Tuning a nanobody against a DUF6471 protein

The target is a DUF6471 domain-containing protein from Pseudomonadota, or possibly one domain of it.

Target sequence: MAAKGKDWKAKVKGTLKAELKRQGLSYADLAERLSAIGVKDNELNIKNKINRGTFTAIFLFQCLEAIGCRTIHLENL

Starting nanobody: QVQLVESGGGLVQAGGSLRLSCAASGFRISDVPQAWYRQAPGKEREWVAAIFRLMGGTKYADSVKGRFTISRDNAKNTVYLQMNSLKPEDTAVYYCYVVPKGKYWGQGTQVTVSA

Predicted starting complex, target first:
């Protein structure tokens, strides 16, 4: 099975966006949850960071903590 | 319905200690992170501490690190803030905060630290 070249940025941001959508959380909701765990950032910066898909693994784990997500499924292709 | 009730505030001399409690109902505190915020007169609300559920551990604002400890008792569905070596600058209304499926604040508990 030949796979097309994969845009890792698209996969990473898509994973986080899918979980936000599954939980019905806006970027404003995420910003508020991140603030509550001591991650100081505003909604616009969070939105841009996510849409660029270049956020750190640290930021990803902070988001997962903030939204209570225990798992991510990489096999959904 | 979600409720958060803070208690344990009061008047204390500098160098003293207080333990704040935040009794939660309508959700399990083990399901979401919790935080403490404070607001001094004429100032914006300030994040103080958080306790994580997934990654474990705690995080503190630099101004309170080493003096304050956030903890929780899942059986009592209660979050605590142990405040030691209190300073007049710690005078504020302290709020418990949680975001299970929305934004919820308690009504706050006053902490006053005299010189």
């Amino acid at each position: 099975m030949a796979a097309k070249g994969k845009d890792w940025k698209a996969k990473v941001k898509g994973t986080l966006k899918a979980e936000l959508k599954r939980q019905g959380l806006s970027y404003a909701d995420l910003a508020e949850r991140l603030s509550a765990i001591g991650v100081k950032d505003n909604e616009l910066n969070i939105k841009n960071k996510i849409n660029r898909g270049t956020f750190t693994a640290i930021f990803l784990f902070q988001c997962l903590e903030a939204i209570g997500c225990r798992t991510i499924h990489l096999e959904n292709l | 319905q979600v409720q958060l009730v803070e208690s344990g505030g009061g008047l204390v001399q500098a160098g003293g200690s207080l333990r704040l409690s935040c009794a939660a109902s309508g959700f399990r505190i083990s399901d979401v992170p919790q935080a403490w915020y404070r607001q001094a007169p004429g100032k914006e609300r300030e994040w103080v501490a958080a306790i994580f559920r997934l990654m474990g551990g705690t995080k503190y604002a630099d101004s309170v690190k080493g003096r304050f400890t956030i903890s929780r008792d899942n059986a009592k569905n209660t979050v605590y803030l142990q405040m030691n070596s209190l300073k007049p600058e710690d005078t504020a209304v302290y709020y418990c905060y949680v975001v299970p499926k929305g934004k919820y604040w308690g009504q706050g508990t006053q902490v006053t630290v005299s010189a």

The site takes in two helical stretches of the target, Glu32 to Ile37 and Phe61 to Ile67, plus the loop residues Gly38 and Gly68 to Arg70. Numbering runs sequentially along each chain, without an antibody scheme. All structures and binding effects here are inferred by computation, not observed.

Q: In the binder's CDR2, Arg53 hydrogen-bonds to target Glu65 and Gly68 and sits near target Arg70. Is the R53F mutant predicted to bind more strongly?

A: Yes, it appears to, and it becomes the running best. Phe53 keeps the backbone bond to target Glu65 and lies against that residue, Gly68 and Arg70. Replacing a positive charge beside an arginine with a neutral ring probably relieves repulsion.

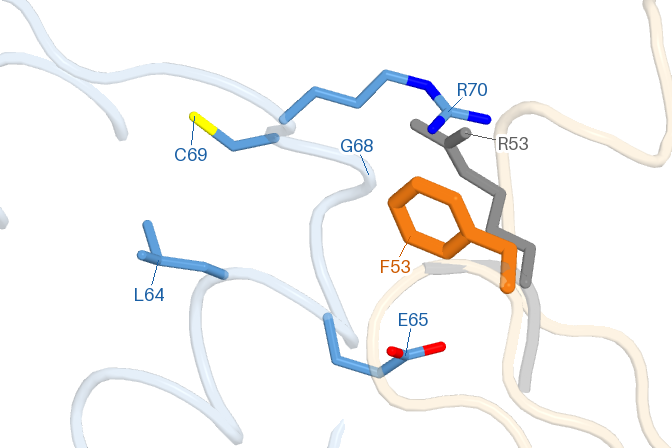
R53F near target Glu65, Gly68 and Arg70, with the old side chain gray, the new one orange and target residues blue. The close-ups each come from a single predicted structure, whose polar contacts are dashed; the text goes by what most predictions agree on, which may be fewer bonds.

Q: Binder Gln34 in CDR1 has no steady contact, while Lys101 in CDR3 bonds to the backbone of target Gln23. Does Q34N with K101S strengthen, weaken or preserve binding?

A: It strengthens it, by this estimate, and both mutations stay. Neither new residue holds a contact, though binder Pro33 now reaches target Ala66. The contacts do not really explain the gain.

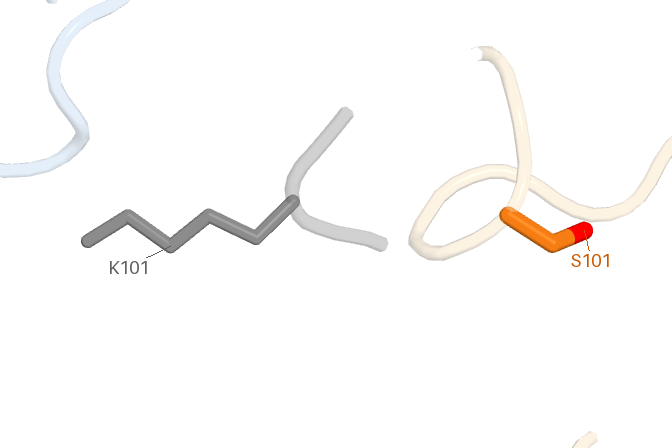
K101S, with the old binder laid onto the new pose and no target residue close enough to draw.

Q: Binder Leu54 in CDR2 rests on target Glu65 and Arg70, and its backbone bonds to Glu65. Does L54I improve on the running best?

A: No, predicted binding declines, so leucine stays. Ile54 keeps the target Glu65 contacts but loses Arg70. Isoleucine branches closer to the backbone, which may shorten its reach in this setting.

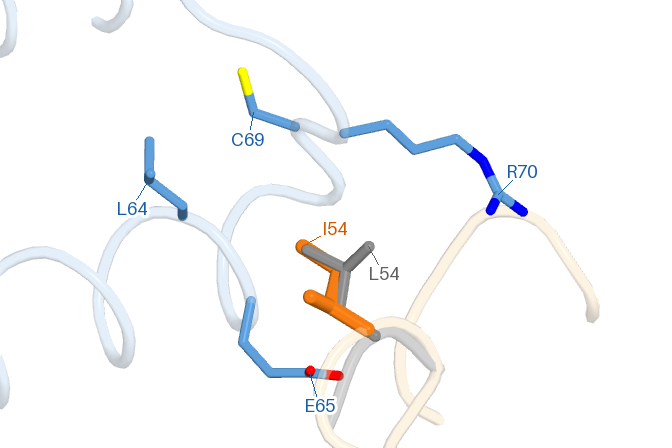
L54I beside target Leu64, Glu65, Cys69 and Arg70.

Q: Next to Phe53, binder Phe52 covers target Ile37 and Glu65, and Leu54 meets Glu65 and Arg70. Is F52M with L54P predicted to bind more strongly?

A: No, it appears far weaker. Met52 keeps both partners, but binder positions 54 and 55 lose their backbone bonds to target Glu65. Proline has no amide hydrogen to donate and restricts the loop, making it the likelier culprit.

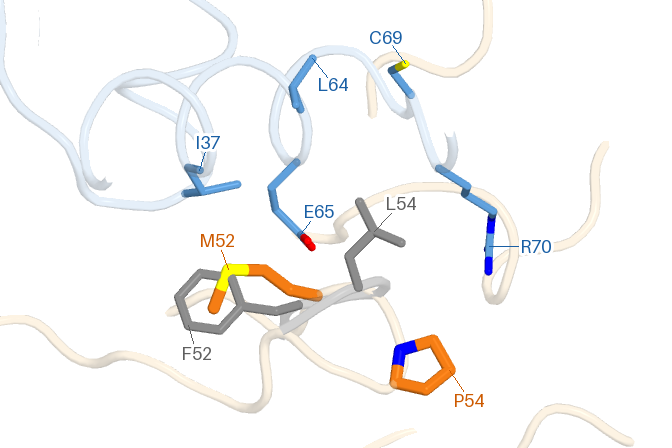
F52M and L54P near target Ile37, Glu65 and Arg70.

Q: Binder Pro33 touches target Ile37, Glu65 and Ala66, while in CDR3 Pro100 grazes target Arg33 and Gly102 grazes Glu32. What is the best estimate for P33S, P100Q and G102P together?

A: Binding strengthens, by this estimate, and all three carry forward. Ser33 hydrogen-bonds to target Glu65, and Gln100 bonds to target Arg33 and the backbone of Glu65 and Ala66, linking both helices. Pro102 remains peripheral. The new bonds plausibly outweigh a few contacts lost elsewhere, though no single mutation can claim the credit.

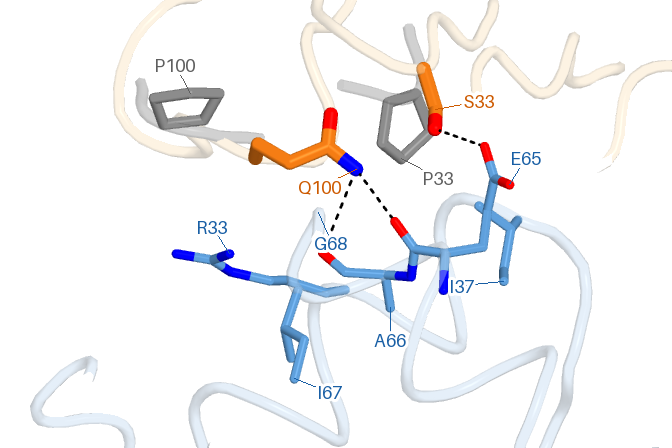
P100Q and P33S among target Arg33, Ile37, Glu65 and Ala66.

Q: Binder Ala35 in CDR1 brushes target Ala36, and Lys59 in CDR2 bonds to the backbone of target Gly38. Does A35E with K59L improve binding?

A: No, the prediction falls sharply, and no reliable complex emerges. Leucine cannot make lysine's side-chain bond, and glutamate may be crowded where alanine fits. Either could be responsible.

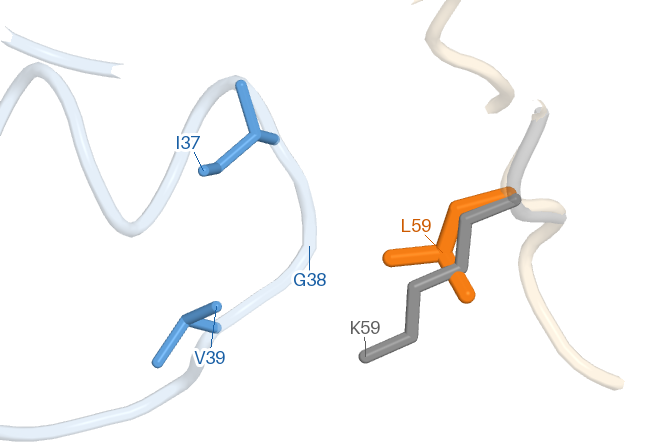
K59L laid onto the earlier design's pose, by target Ile37, Gly38 and Val39.

Q: Binder Leu54 now meets target Glu65, Gly68 and Arg70, Gln100 links the helices, and Pro102 skims target Glu32 and Arg33. Is the L54K, Q100W and P102W mutant predicted to bind more strongly?

A: No, it appears much weaker, with no trustworthy placement on the target. A positive charge near target Arg70, the loss of glutamine's bonds and the bulk of two tryptophans are all possible causes.

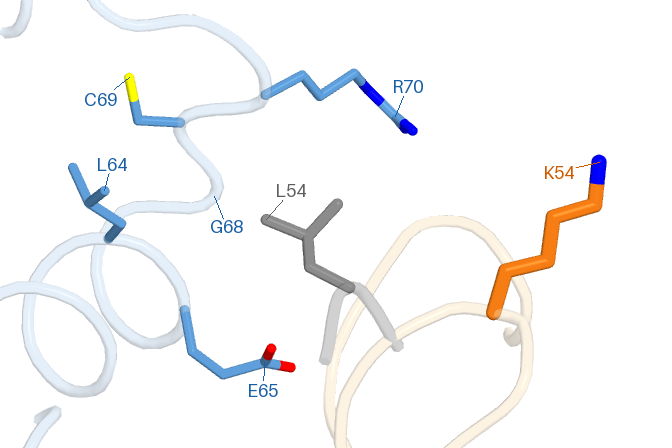
L54K laid onto the earlier design's pose, near target Glu65, Gly68 and Arg70.

Q: With binder Leu54 and Pro102 making those same contacts, does L54Y with P102L strengthen, weaken or preserve binding?

A: It weakens it greatly, by this estimate. Leu102 gains contact with target Asp29, Glu32 and Arg33, but Tyr54 keeps only the backbone bond to Glu65. The ring may be too large to settle where leucine does.

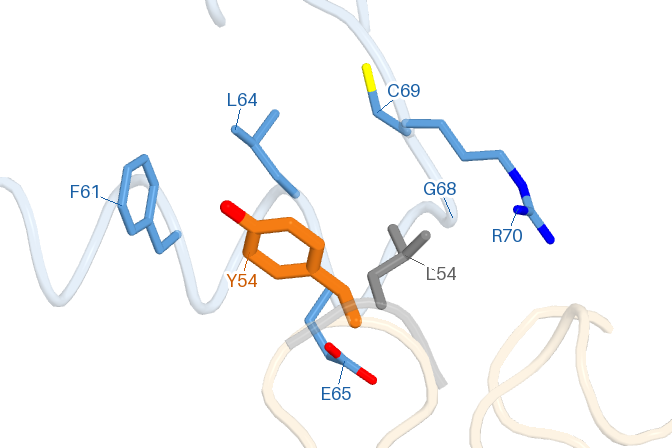
L54Y near target Phe61, Glu65, Gly68 and Arg70.

Q: Binder Leu54 lies by target Arg70, and Tyr97 in CDR3 hydrogen-bonds to target Glu32 and rests on Ala36. Does L54R with Y97K improve on the running best?

A: No, predicted binding declines steeply. Arg54 bonds to the backbone of target Arg70 but brings like charges together, and Lys97 finds no lasting partner. Both changes may cost something.

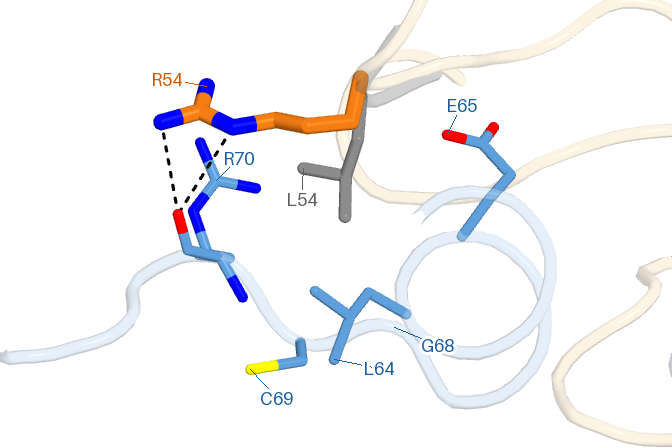
L54R beside target Glu65, Gly68 and Arg70.

Q: Binder Met55 in CDR2 touches target Phe61 and bonds through its backbone to Glu65, while Tyr97 holds target Glu32 and Ala36. Is M55K with Y97K predicted to bind more strongly?

A: No, it appears far weaker. Lys55 loses both contacts, Lys97 hardly reaches target Glu32, and binder Leu54 slips off target Gly68 and Arg70. A nearby glutamate is evidently no guarantee that lysine will form a salt bridge.

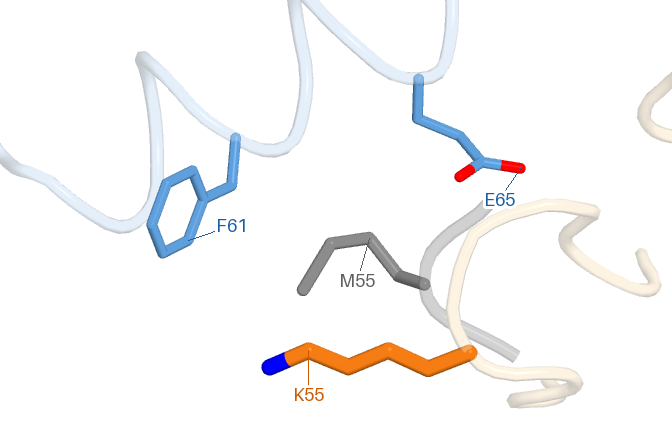
M55K near target Phe61 and Glu65.

Q: Starting again from binder Met55 against target Phe61 and Glu65, what is the best estimate for M55F alone?

A: Binding is preserved, by this estimate, and methionine stays. Phe55 keeps the backbone bond and spreads over target Phe61, Leu64 and Glu65, while binder Leu54 loses target Gly68. The gain and loss may cancel.

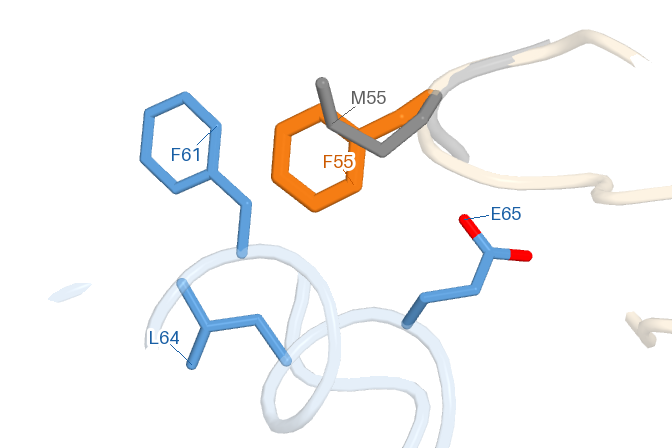
M55F against target Phe61, Leu64 and Glu65.

Q: Binder Ala50 in CDR2 sits against target Ile37, and Pro102 skims target Glu32 and Arg33. Does A50M with P102A improve binding?

A: No, the prediction drops a long way. Met50 still touches target Ile37 and Ala102 stays marginal, but the binder's framework residues Tyr37 and Trp47 lose target Ala36. The longer methionine may prop the surfaces apart.

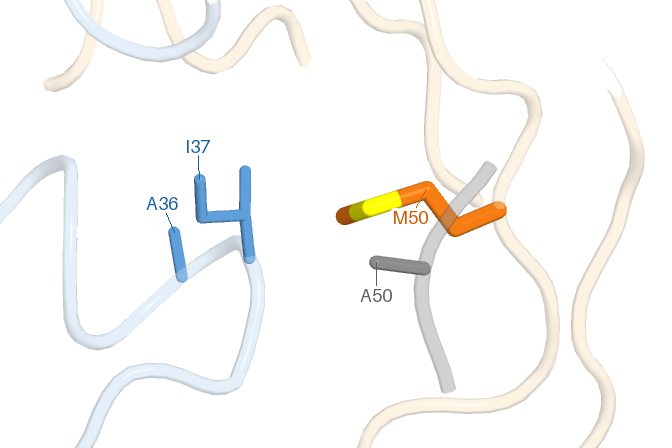
A50M beside target Ala36 and Ile37.

Q: Binder Ser33 hydrogen-bonds to target Glu65. Is S33Y predicted to bind more strongly?

A: No, it appears much weaker, and no dependable pose is found. This mutation comes alone, so the lesson is clearer: a position that accepts proline and serine probably lacks room for tyrosine.

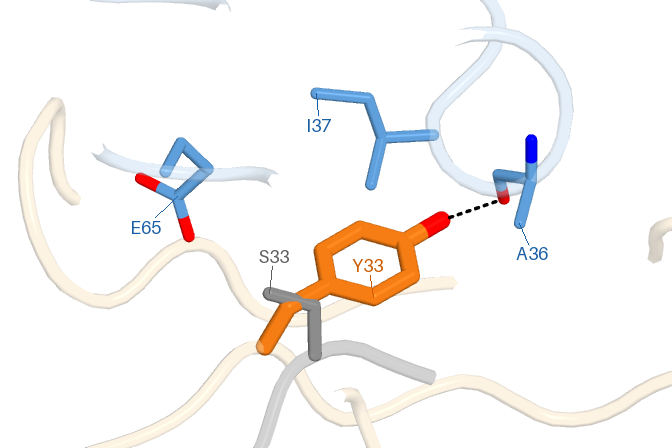
S33Y near target Ala36, Ile37 and Glu65.

Q: Binder Phe52 covers target Ile37 and Glu65, and Leu54 meets Glu65, Gly68 and Arg70. Does F52Y with L54I strengthen, weaken or preserve binding?

A: It strengthens it, by this estimate, giving a new running best. Tyr52 keeps its packing and adds a hydrogen bond to the backbone of target Ile37. Ile54 holds leucine's partners and adds target Cys69. L54I alone fared worse earlier, so either tyrosine outweighs its cost or the changed surroundings suit isoleucine better.

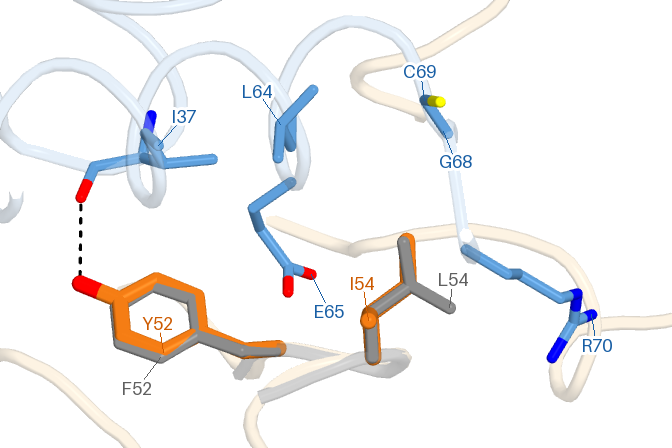
L54I and F52Y among target Ile37, Glu65, Gly68, Cys69 and Arg70.

Q: Binder Gly56 in CDR2 has no steady partner, while Gln100 engages target Arg33, Glu65, Ala66 and Gly68. Does G56N with Q100T improve on the running best?

A: No, predicted binding declines, and both are dropped. Asn56 adds no contact, Thr100 only grazes target Arg33, and binder Val99 loses target Ala36. Threonine is probably too short to span the helices.

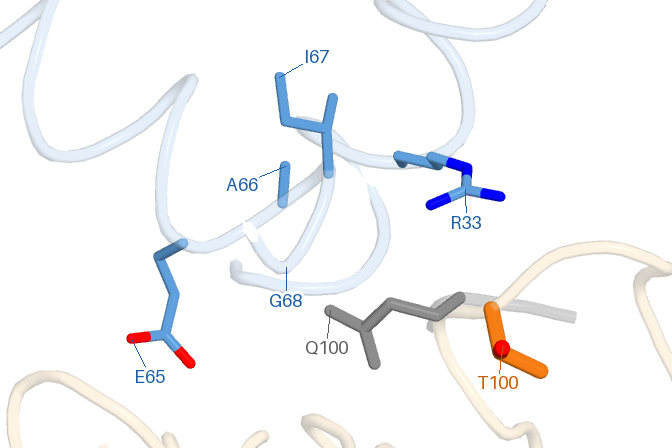
Q100T near target Arg33, Glu65, Ala66 and Gly68.

Q: In the binder's CDR1, Ser30 lightly touches target Arg70, as Ala35 does target Ala36. Is S30G with A35S predicted to bind more strongly?

A: No, it appears comparable, so the running best stands. Gly30 stays marginal, and Ser35 bonds to the backbone of target Ala36. That bond may merely replace one with water.

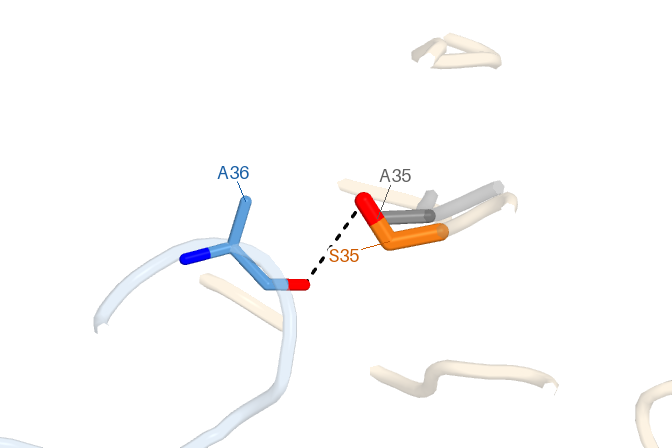
A35S beside target Ala36.

The best design overall carries P33S, Q34N, F52Y, R53F, L54I, P100Q, K101S and G102P. It is predicted to bind far better than the start, with a confidently modelled interface.

Final nanobody: QVQLVESGGGLVQAGGSLRLSCAASGFRISDVSNAWYRQAPGKEREWVAAIYFIMGGTKYADSVKGRFTISRDNAKNTVYLQMNSLKPEDTAVYYCYVVQSPKYWGQGTQVTVSA

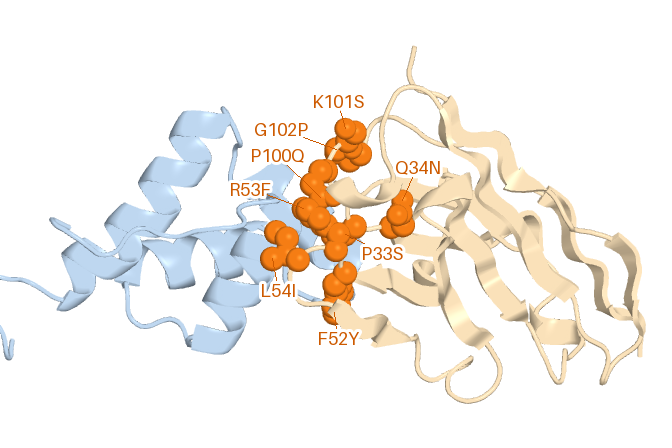
The whole final complex, with the target pale blue, the binder pale orange and side chains that differ from the start as orange spheres.

The predictions favor a binder that surrounds target Glu65 with hydrogen bonds, from a small Ser33 and the backbone of positions 53 to 55. Those three positions suit neutral, hydrophobic side chains: phenylalanine at 53, isoleucine or leucine at 54 depending on context, and methionine or phenylalanine at 55. Binder Gln100 links the helices, and Asp31 forms a salt bridge with target Arg70.

Around target Glu32 to Gly38, the favored design uses binder Tyr52 and Tyr97 to both pack and hydrogen-bond, supported by Tyr37, Trp47, Lys59, Val99 and a small Ala50. The predictions argue against positive charge near target Arg70 and bulk at binder position 33. Less certainly, since these came with other mutations, they also disfavor proline or tyrosine at binder position 54, lysine at 55 or 97, larger side chains at 50, and replacing Gln100.